The target is a winged helix-turn-helix domain-containing protein from Actinomycetes.

Target sequence: MLPENDDDDVGPHPDIRPGAPTPLYEQVADLIEARVRAGELKVESRLPAERDLRDYYGVAYVTIRRAMEILRERGTVQTVHGRGTFVVRMPRSK

Starting nanobody binder, numbered sequentially along the chain: QVQLQESGGGLVQAGGSLRLSCAASERLIFVASYGWFRQGPGKEREFAAAIRLNDGSTYYADSVKGRFTISRDNDKNTVYLQMNSLKPDDTAVYYCAAGNRPSRRFLPKEEDVNYWGQGTQVTVSS

Here is the predicted structure of the unmutated complex.
Amino acid sequence: MLPENDDDDVGPHPDIRPGAPTPLYEQVADLIEARVRAGELKVESRLPAERDLRDYYGVAYVTIRRAMEILRERGTVQTVHGRGTFVVRMPRSK
Amino acid sequence: QVQLQESGGGLVQAGGSLRLSCAASERLIFVASYGWFRQGPGKEREFAAAIRLNDGSTYYADSVKGRFTISRDNDKNTVYLQMNSLKPDDTAVYYCAAGNRPSRRFLPKEEDVNYWGQGTQVTVSS
Repeated sequence: MLPENDDDDVGPHPDIRPGAPTPLYEQVADLIEARVRAGELKVESRLPAERDLRDYYGVAYVTIRRAMEILRERGTVQTVHGRGTFVVRMPRSK
Repeated sequence: QVQLQESGGGLVQAGGSLRLSCAASERLIFVASYGWFRQGPGKEREFAAAIRLNDGSTYYADSVKGRFTISRDNDKNTVYLQMNSLKPDDTAVYYCAAGNRPSRRFLPKEEDVNYWGQGTQVTVSS
């Protein structure tokens, strides 16, 4: 029986590459933007809370926070105090 | 907002079969696994079955293994629990569950669940 630690049970989301040169927070930001470009996350929709994104991507909480900072700097999302973080612009293709 | 909605519960005789369905909202896109929990009369809610979305792996509580089958439809918005060889001890409210994080290899706990359905009653008469 493996140890019961939620953070370590199955590792990060399959599309996260911990050994790649791109920092994890940038990988998370890029993956979220890819979902917006694919139409899975619509402009004006609200993102899940940071805790839920941490759980989904299987990364540290600080990594999610930095990913959200990157998305805000890129103009893809905007945080509205008391209401959450929203997709506000279609990101450009990479 | 209703994110998971169960159906298919009802009354069935021992030895019979039922198929539960759980319709997941299309807005529920940050999910790693779906599952079923159940709560029998006078008991605590317990894990029954789960399916991991990334590879289709399935996990079952020992009490239902070999009799219950969890599956998904082709468009991935509906989760099923096929229940065969039902016993009176299977009488419970069955809850659909969704988790954002990868499930544990063995028994997912309630603390791993991010979204719950309202529950559907299954009653197995002797």

All structures and binding effects here are computed, and only experiments could confirm them.

## Trial 1

The binder substitutions I29P, F30W and Y115R leave computed binding about the same. The pose shifts, and in CDR1, P29 keeps the backbone hydrogen bond to target R35 but rests only against target L41. The larger W30 adds target I32 and L47 to the mostly hydrophobic patch that F30 covers. Position 115 makes no lasting contact either way. The starting design stays.

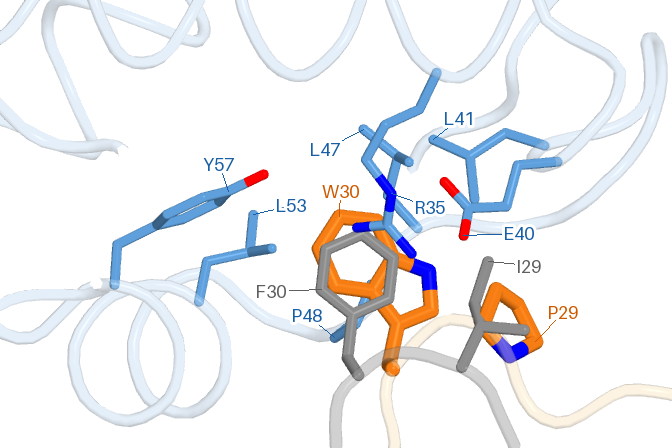
F30W and I29P near target R35, L41, P48 and Y57, with old side chains gray, new ones orange and target residues blue. In every panel, a dashed line is a polar contact in that particular model; the text goes by what most predictions agree on, which may be fewer bonds.

## Trial 2

With I29Y, N100L and R105H, computed binding is essentially unchanged. Y29 keeps the backbone bond to target R35, L100 settles against target D52 and Y56, and H105 finds no steady partner. In the shifted pose, binder Y115 also hydrogen-bonds to target D52. These added contacts bring no net gain, and the substitutions are dropped.

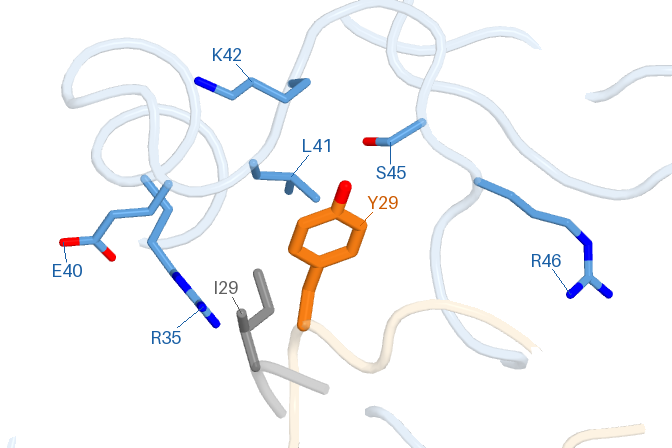
I29Y beside target R35, E40, L41 and S45.

## Trial 3

I29K alone is computed to be neutral and is not kept. Lysine loses the packing against target R35 and E40 but retains target L41 and the backbone bond to R35. A main-chain bond needs no particular side chain, which may explain the tolerance.

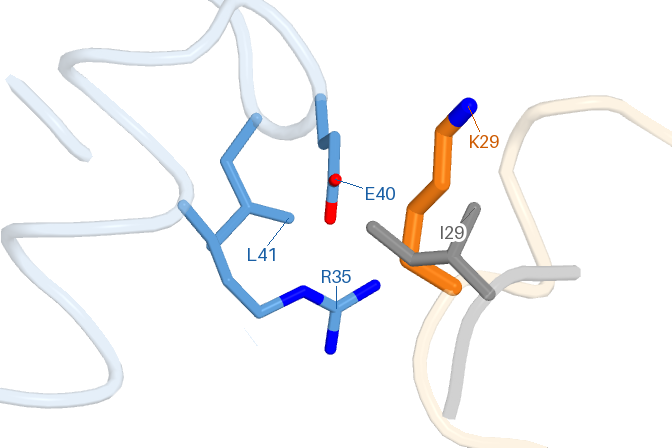
I29K beside target R35, E40 and L41.

## Trial 4

R105K and D112S make little difference to computed binding. As the pose moves, K105 forms a salt bridge with target D6, while position 112 stays unengaged. An ion pair on a target loop may be worth little if water competes for it. Neither substitution is retained.

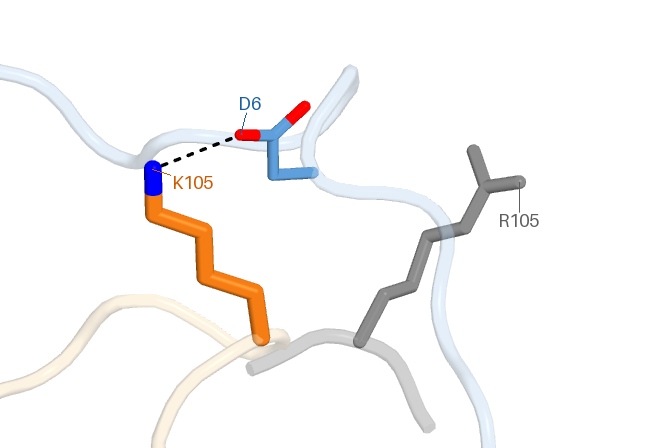
R105K near target D6, with the old binder laid onto the new pose.

## Trial 5

With F30W, N100F and Y115R, computed binding goes up, making this the best design so far. W30 lies against target L41, P48, L53, Y56 and Y57, a surface suited to a broad aromatic ring, and trades target R35 for L47. Neither F100 nor R115 has a steady contact here.

The pose shifts so that binder R52 hydrogen-bonds to the target backbone at V10, G11 and P12, while binder I29 loses some packing. Trial 1 includes F30W and Y115R without a gain, so N100F or keeping I29 may matter, but no substitution is isolated.

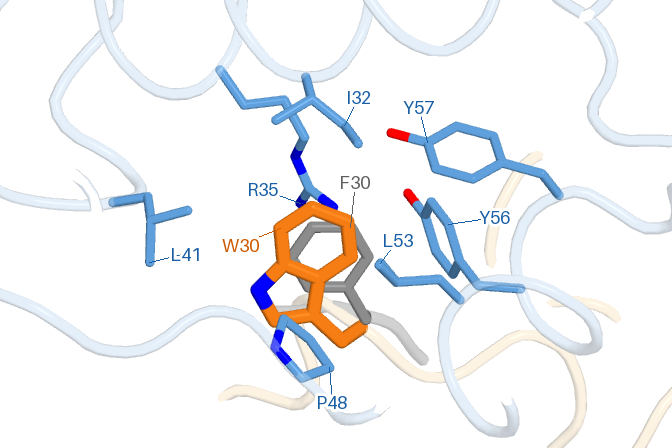
F30W among target L41, P48, L53, Y56 and Y57.

## Trial 6

F100S, R101P and R104N are computed to be strongly unfavorable and are discarded. Beforehand, R101 contacts target D55 and G58, and R104 touches target V10 and bonds through its backbone to target D9. The variant cannot be placed reliably, so its contacts are unknown. Losing these side chains or constraining CDR3 with proline could each contribute.

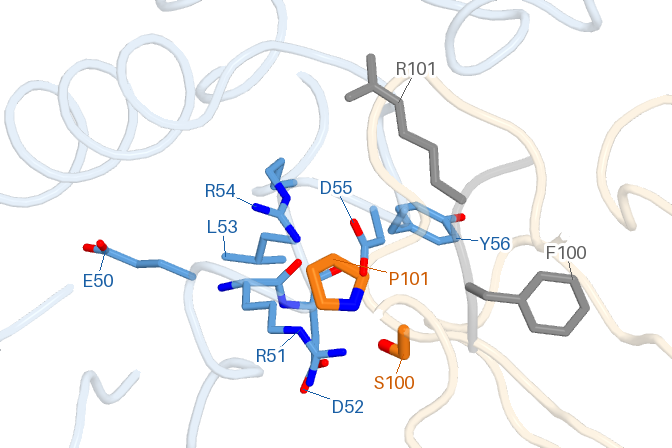
R101P and F100S near target D52, D55 and Y56, with the variant laid onto the earlier pose.

## Trial 7

S103N, P108T and D112Q are computed to be favorable, and all carry forward. Where S103 hydrogen-bonds to target D9, N103 sits against target V10 and bonds to the backbone of target G11 and P12. The longer amide plausibly reaches this loop better than a hydroxyl does.

T108 meets target L2, and position 112 gives up a backbone bond to target R51. The new pose restores binder I29 against target R35 and L41 but costs binder R52 its bonds to target V10 and G11. The gain belongs to the set as a whole.

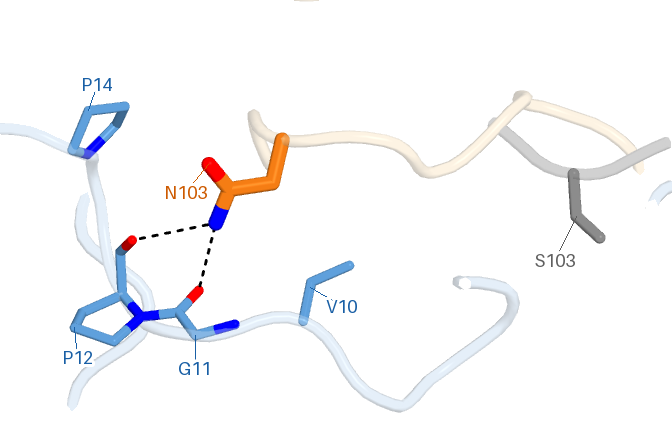
S103N beside target V10, G11 and P12, with the old binder laid onto the new pose.

## Trial 8

After I29W, R101V and R104G, computed binding goes down sharply. No dependable pose remains to compare with the earlier contacts of I29 (target R35 and L41) and R101 (target D55 and G58). Tryptophan may be too bulky, or valine and glycine may unsettle CDR3. None is kept.

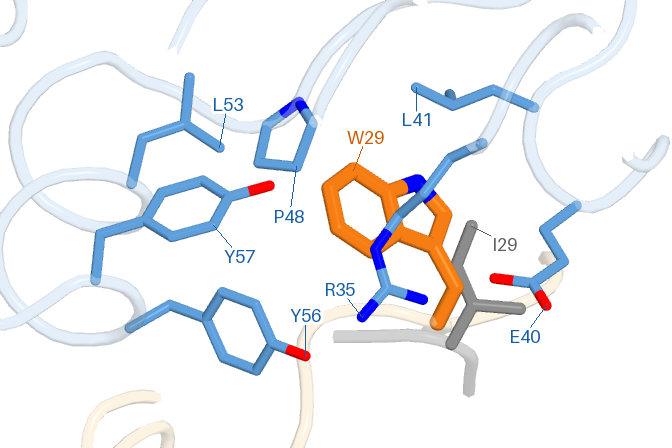
I29W near target R35, E40 and L41.

## Trial 9

W30F, N103S and K109R send computed binding far down and are rejected. F30 covers much the same patch as W30, but S103 only grazes target D9 and loses the backbone bonds to target G11 and P12. R109 gains a salt bridge with target D8, while binder R27 comes near the like charge of target R46. The smaller ring, the lost bonds and the repulsion are all possible causes.

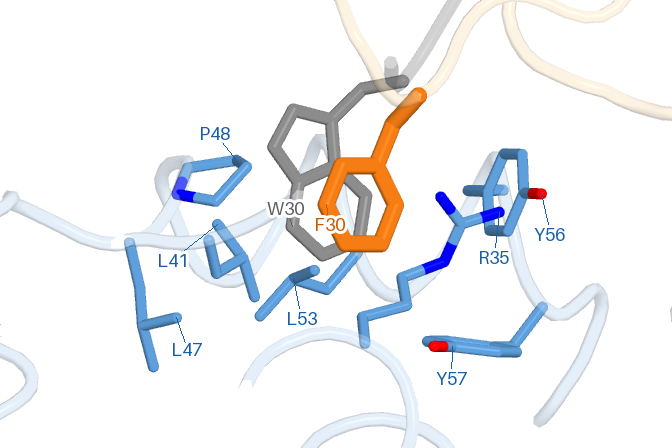
W30F among target L41, P48, L53, Y56 and Y57.

## Trial 10

For R27V, R101N and R104I, computed binding holds about level, and the best design so far stands. N101 keeps contact with target D55 but not G58, I104 only brushes target N5, and position 27 has no stable partner. Arginine thus seems dispensable at 101 and 104 in this design, and its removal alone is unlikely to explain trial 8.

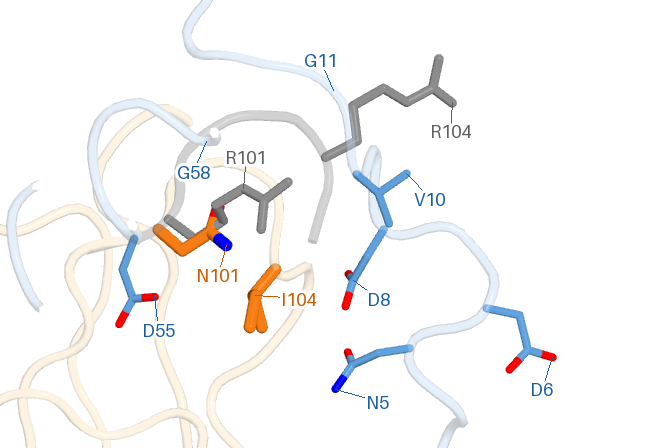
R101N and R104I near target N5, V10, D55 and G58.

## Trial 11

On its own, L28S is computed to be favorable and joins the best design so far. Neither leucine nor serine steadily touches the target, and binder Y59 loses its contact with target L2, so the contacts do not explain the gain. A small polar residue might suit the conformation of CDR1.

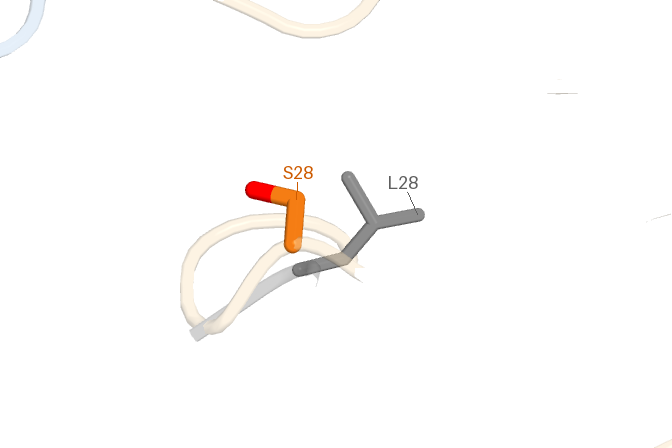
L28S, with no target residue close enough to draw.

## Trial 12

The combination F100N, N103S and L107G is computed to be highly unfavorable and is set aside. In the best design so far, F100 lies against target D52 and Y56, N103 engages target V10 and P12, and L107 has no regular contact. The variant yields no trustworthy pose. Removing the ring and shortening residue 103 may loosen the hold on both a target helix and a target loop.

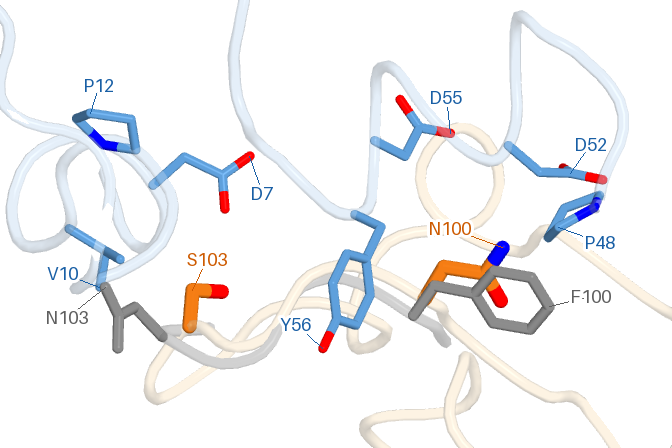
F100N and N103S near target V10, P12, D52 and Y56.

## Trial 13

With V113Y, computed binding goes down, so valine stays. Neither residue contacts the target consistently, leaving the loss unexplained at the interface. The larger ring may disturb how CDR3 folds against the nanobody.

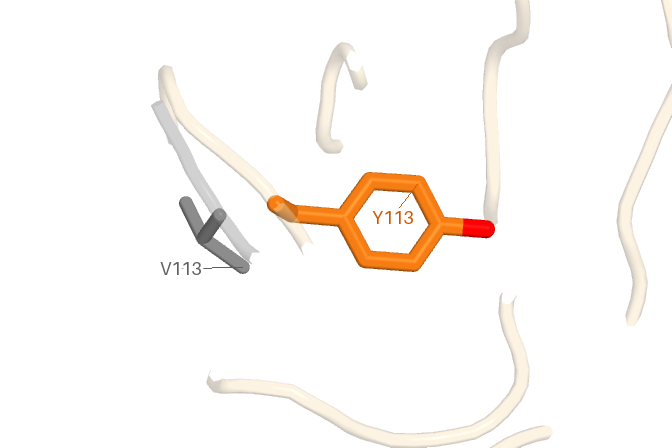
V113Y, with no target residue near enough to show.

## Trial 14

I29P and E110P raise computed binding, and both carry forward. P29 keeps the backbone bond to target R35 and the contact with target L41, while shedding the packing against R35 and E40. Position 110 remains without a steady partner. Proline may stiffen either loop in a useful shape, although I29P is also part of the neutral set in trial 1 and cannot take the credit alone.

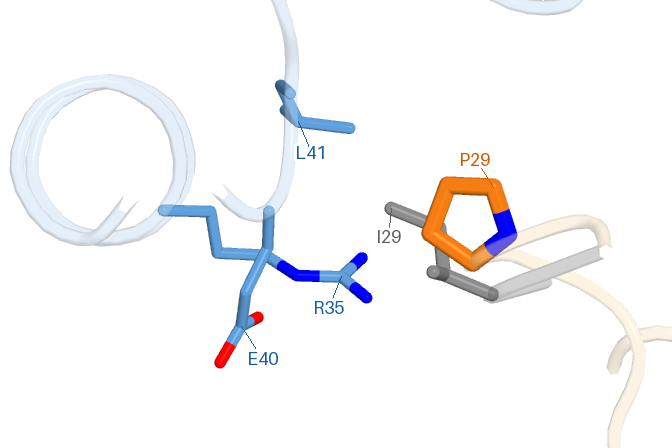
I29P beside target R35, E40 and L41.

## Trial 15

Under F100Y, N114D and R115G, computed binding goes down steeply, and the set is dropped. Before the change, N114 hydrogen-bonds to target D52 and D55, and R115 forms a salt bridge with D52. These interactions vanish, the pose shifts, and Y100 only skims target D52 and Y56. Adding a negative charge and removing a positive one probably suits this acidic helix poorly.

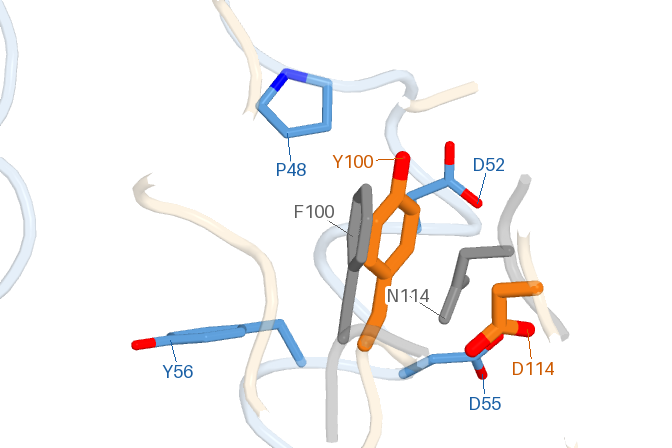
F100Y and N114D near target P48, D52, D55 and Y56.

## Trial 16

F100Y by itself leaves computed binding about where it is. Tyrosine meets target P48, D52 and Y56 just as phenylalanine does, so the hydroxyl appears tolerated. This points to N114D, R115G or both as the likely source of the loss in trial 15. F100 stays.

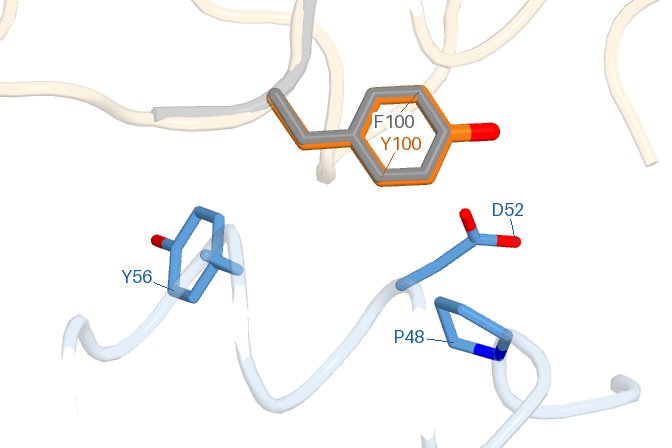
F100Y against target P48, D52 and Y56.

## Trial 17

Together, F100Y, R101I and E111D are computed to be very unfavorable and are not adopted. Y100 holds the ring's contacts, and position 111 has none that persist. I101 loses arginine's bond to the backbone of target G11 and its contact with target G58, and scarcely reaches target D55. R101I is the likeliest cause, though E111D is not excluded. Since asparagine is tolerated in trial 10, polarity may matter more here than charge.

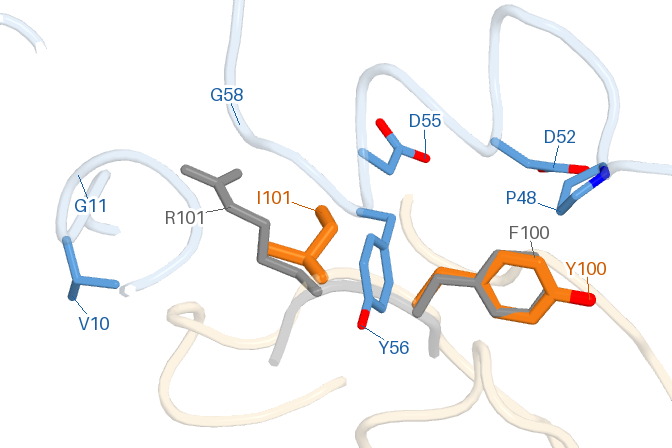
F100Y and R101I near target G11, D52, D55, Y56 and G58.

## Trial 18

R101Y, N103S and R105W lower computed binding and are not kept. Y101 still touches target D55 but loses target G11 and G58. S103 loses the bonds to target G11 and P12, and W105 adds no lasting contact. A poorer hold on the target loop's backbone is a reasonable explanation.

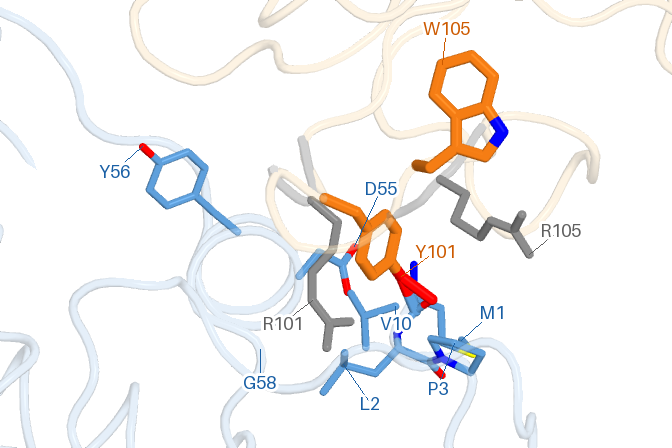
R101Y and R105W with target V10, D55, Y56 and G58.

## What the predictions favor

The overall best design comes from trial 14, with computed binding far above that of the start. It carries L28S, I29P, F30W, N100F, S103N, P108T, E110P, D112Q and Y115R.

Final sequence: QVQLQESGGGLVQAGGSLRLSCAASERSPWVASYGWFRQGPGKEREFAAAIRLNDGSTYYADSVKGRFTISRDNDKNTVYLQMNSLKPDDTAVYYCAAGFRPNRRFLTKPEQVNRWGQGTQVTVSS

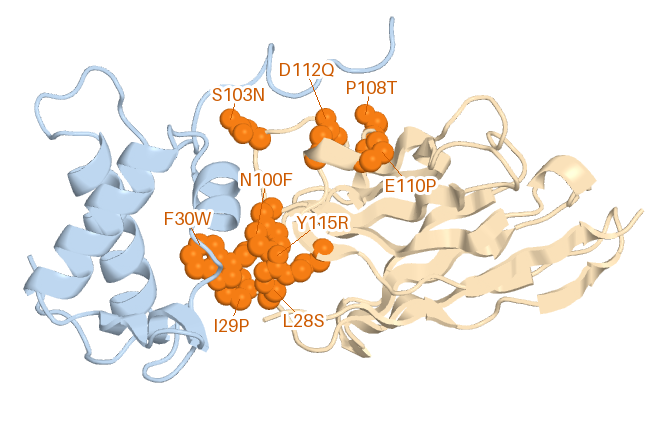
The final complex, with the target pale blue, the binder pale orange and side chains that differ from the start as orange spheres.

In the binder's CDR1, the predictions favor a large aromatic at 30, here tryptophan, against target L41, P48, L53, Y56 and Y57. Position 29 bonds to target R35 through its backbone and accepts varied side chains.

In CDR3, they favor phenylalanine or tyrosine at 100 against target P48, D52 and Y56, with P102 resting on target H13 and Y56. A polar residue at 101, here arginine, and asparagine at 103 suit the exposed backbone around target G11 and P12. Binder N114 and R115 offer a hydrogen-bond donor and a positive charge to the acidic patch of target D52 and D55. Most of these preferences are inferred from grouped substitutions.

Computed binding falls in sets that put proline, valine, isoleucine or tyrosine at 101, return 103 to serine, replace the ring at 100 with a small polar residue, or make 114 and 115 more negative, so these changes are best avoided. Positions without steady target contact count too: the predictions favor serine over leucine at 28 and valine over tyrosine at 113.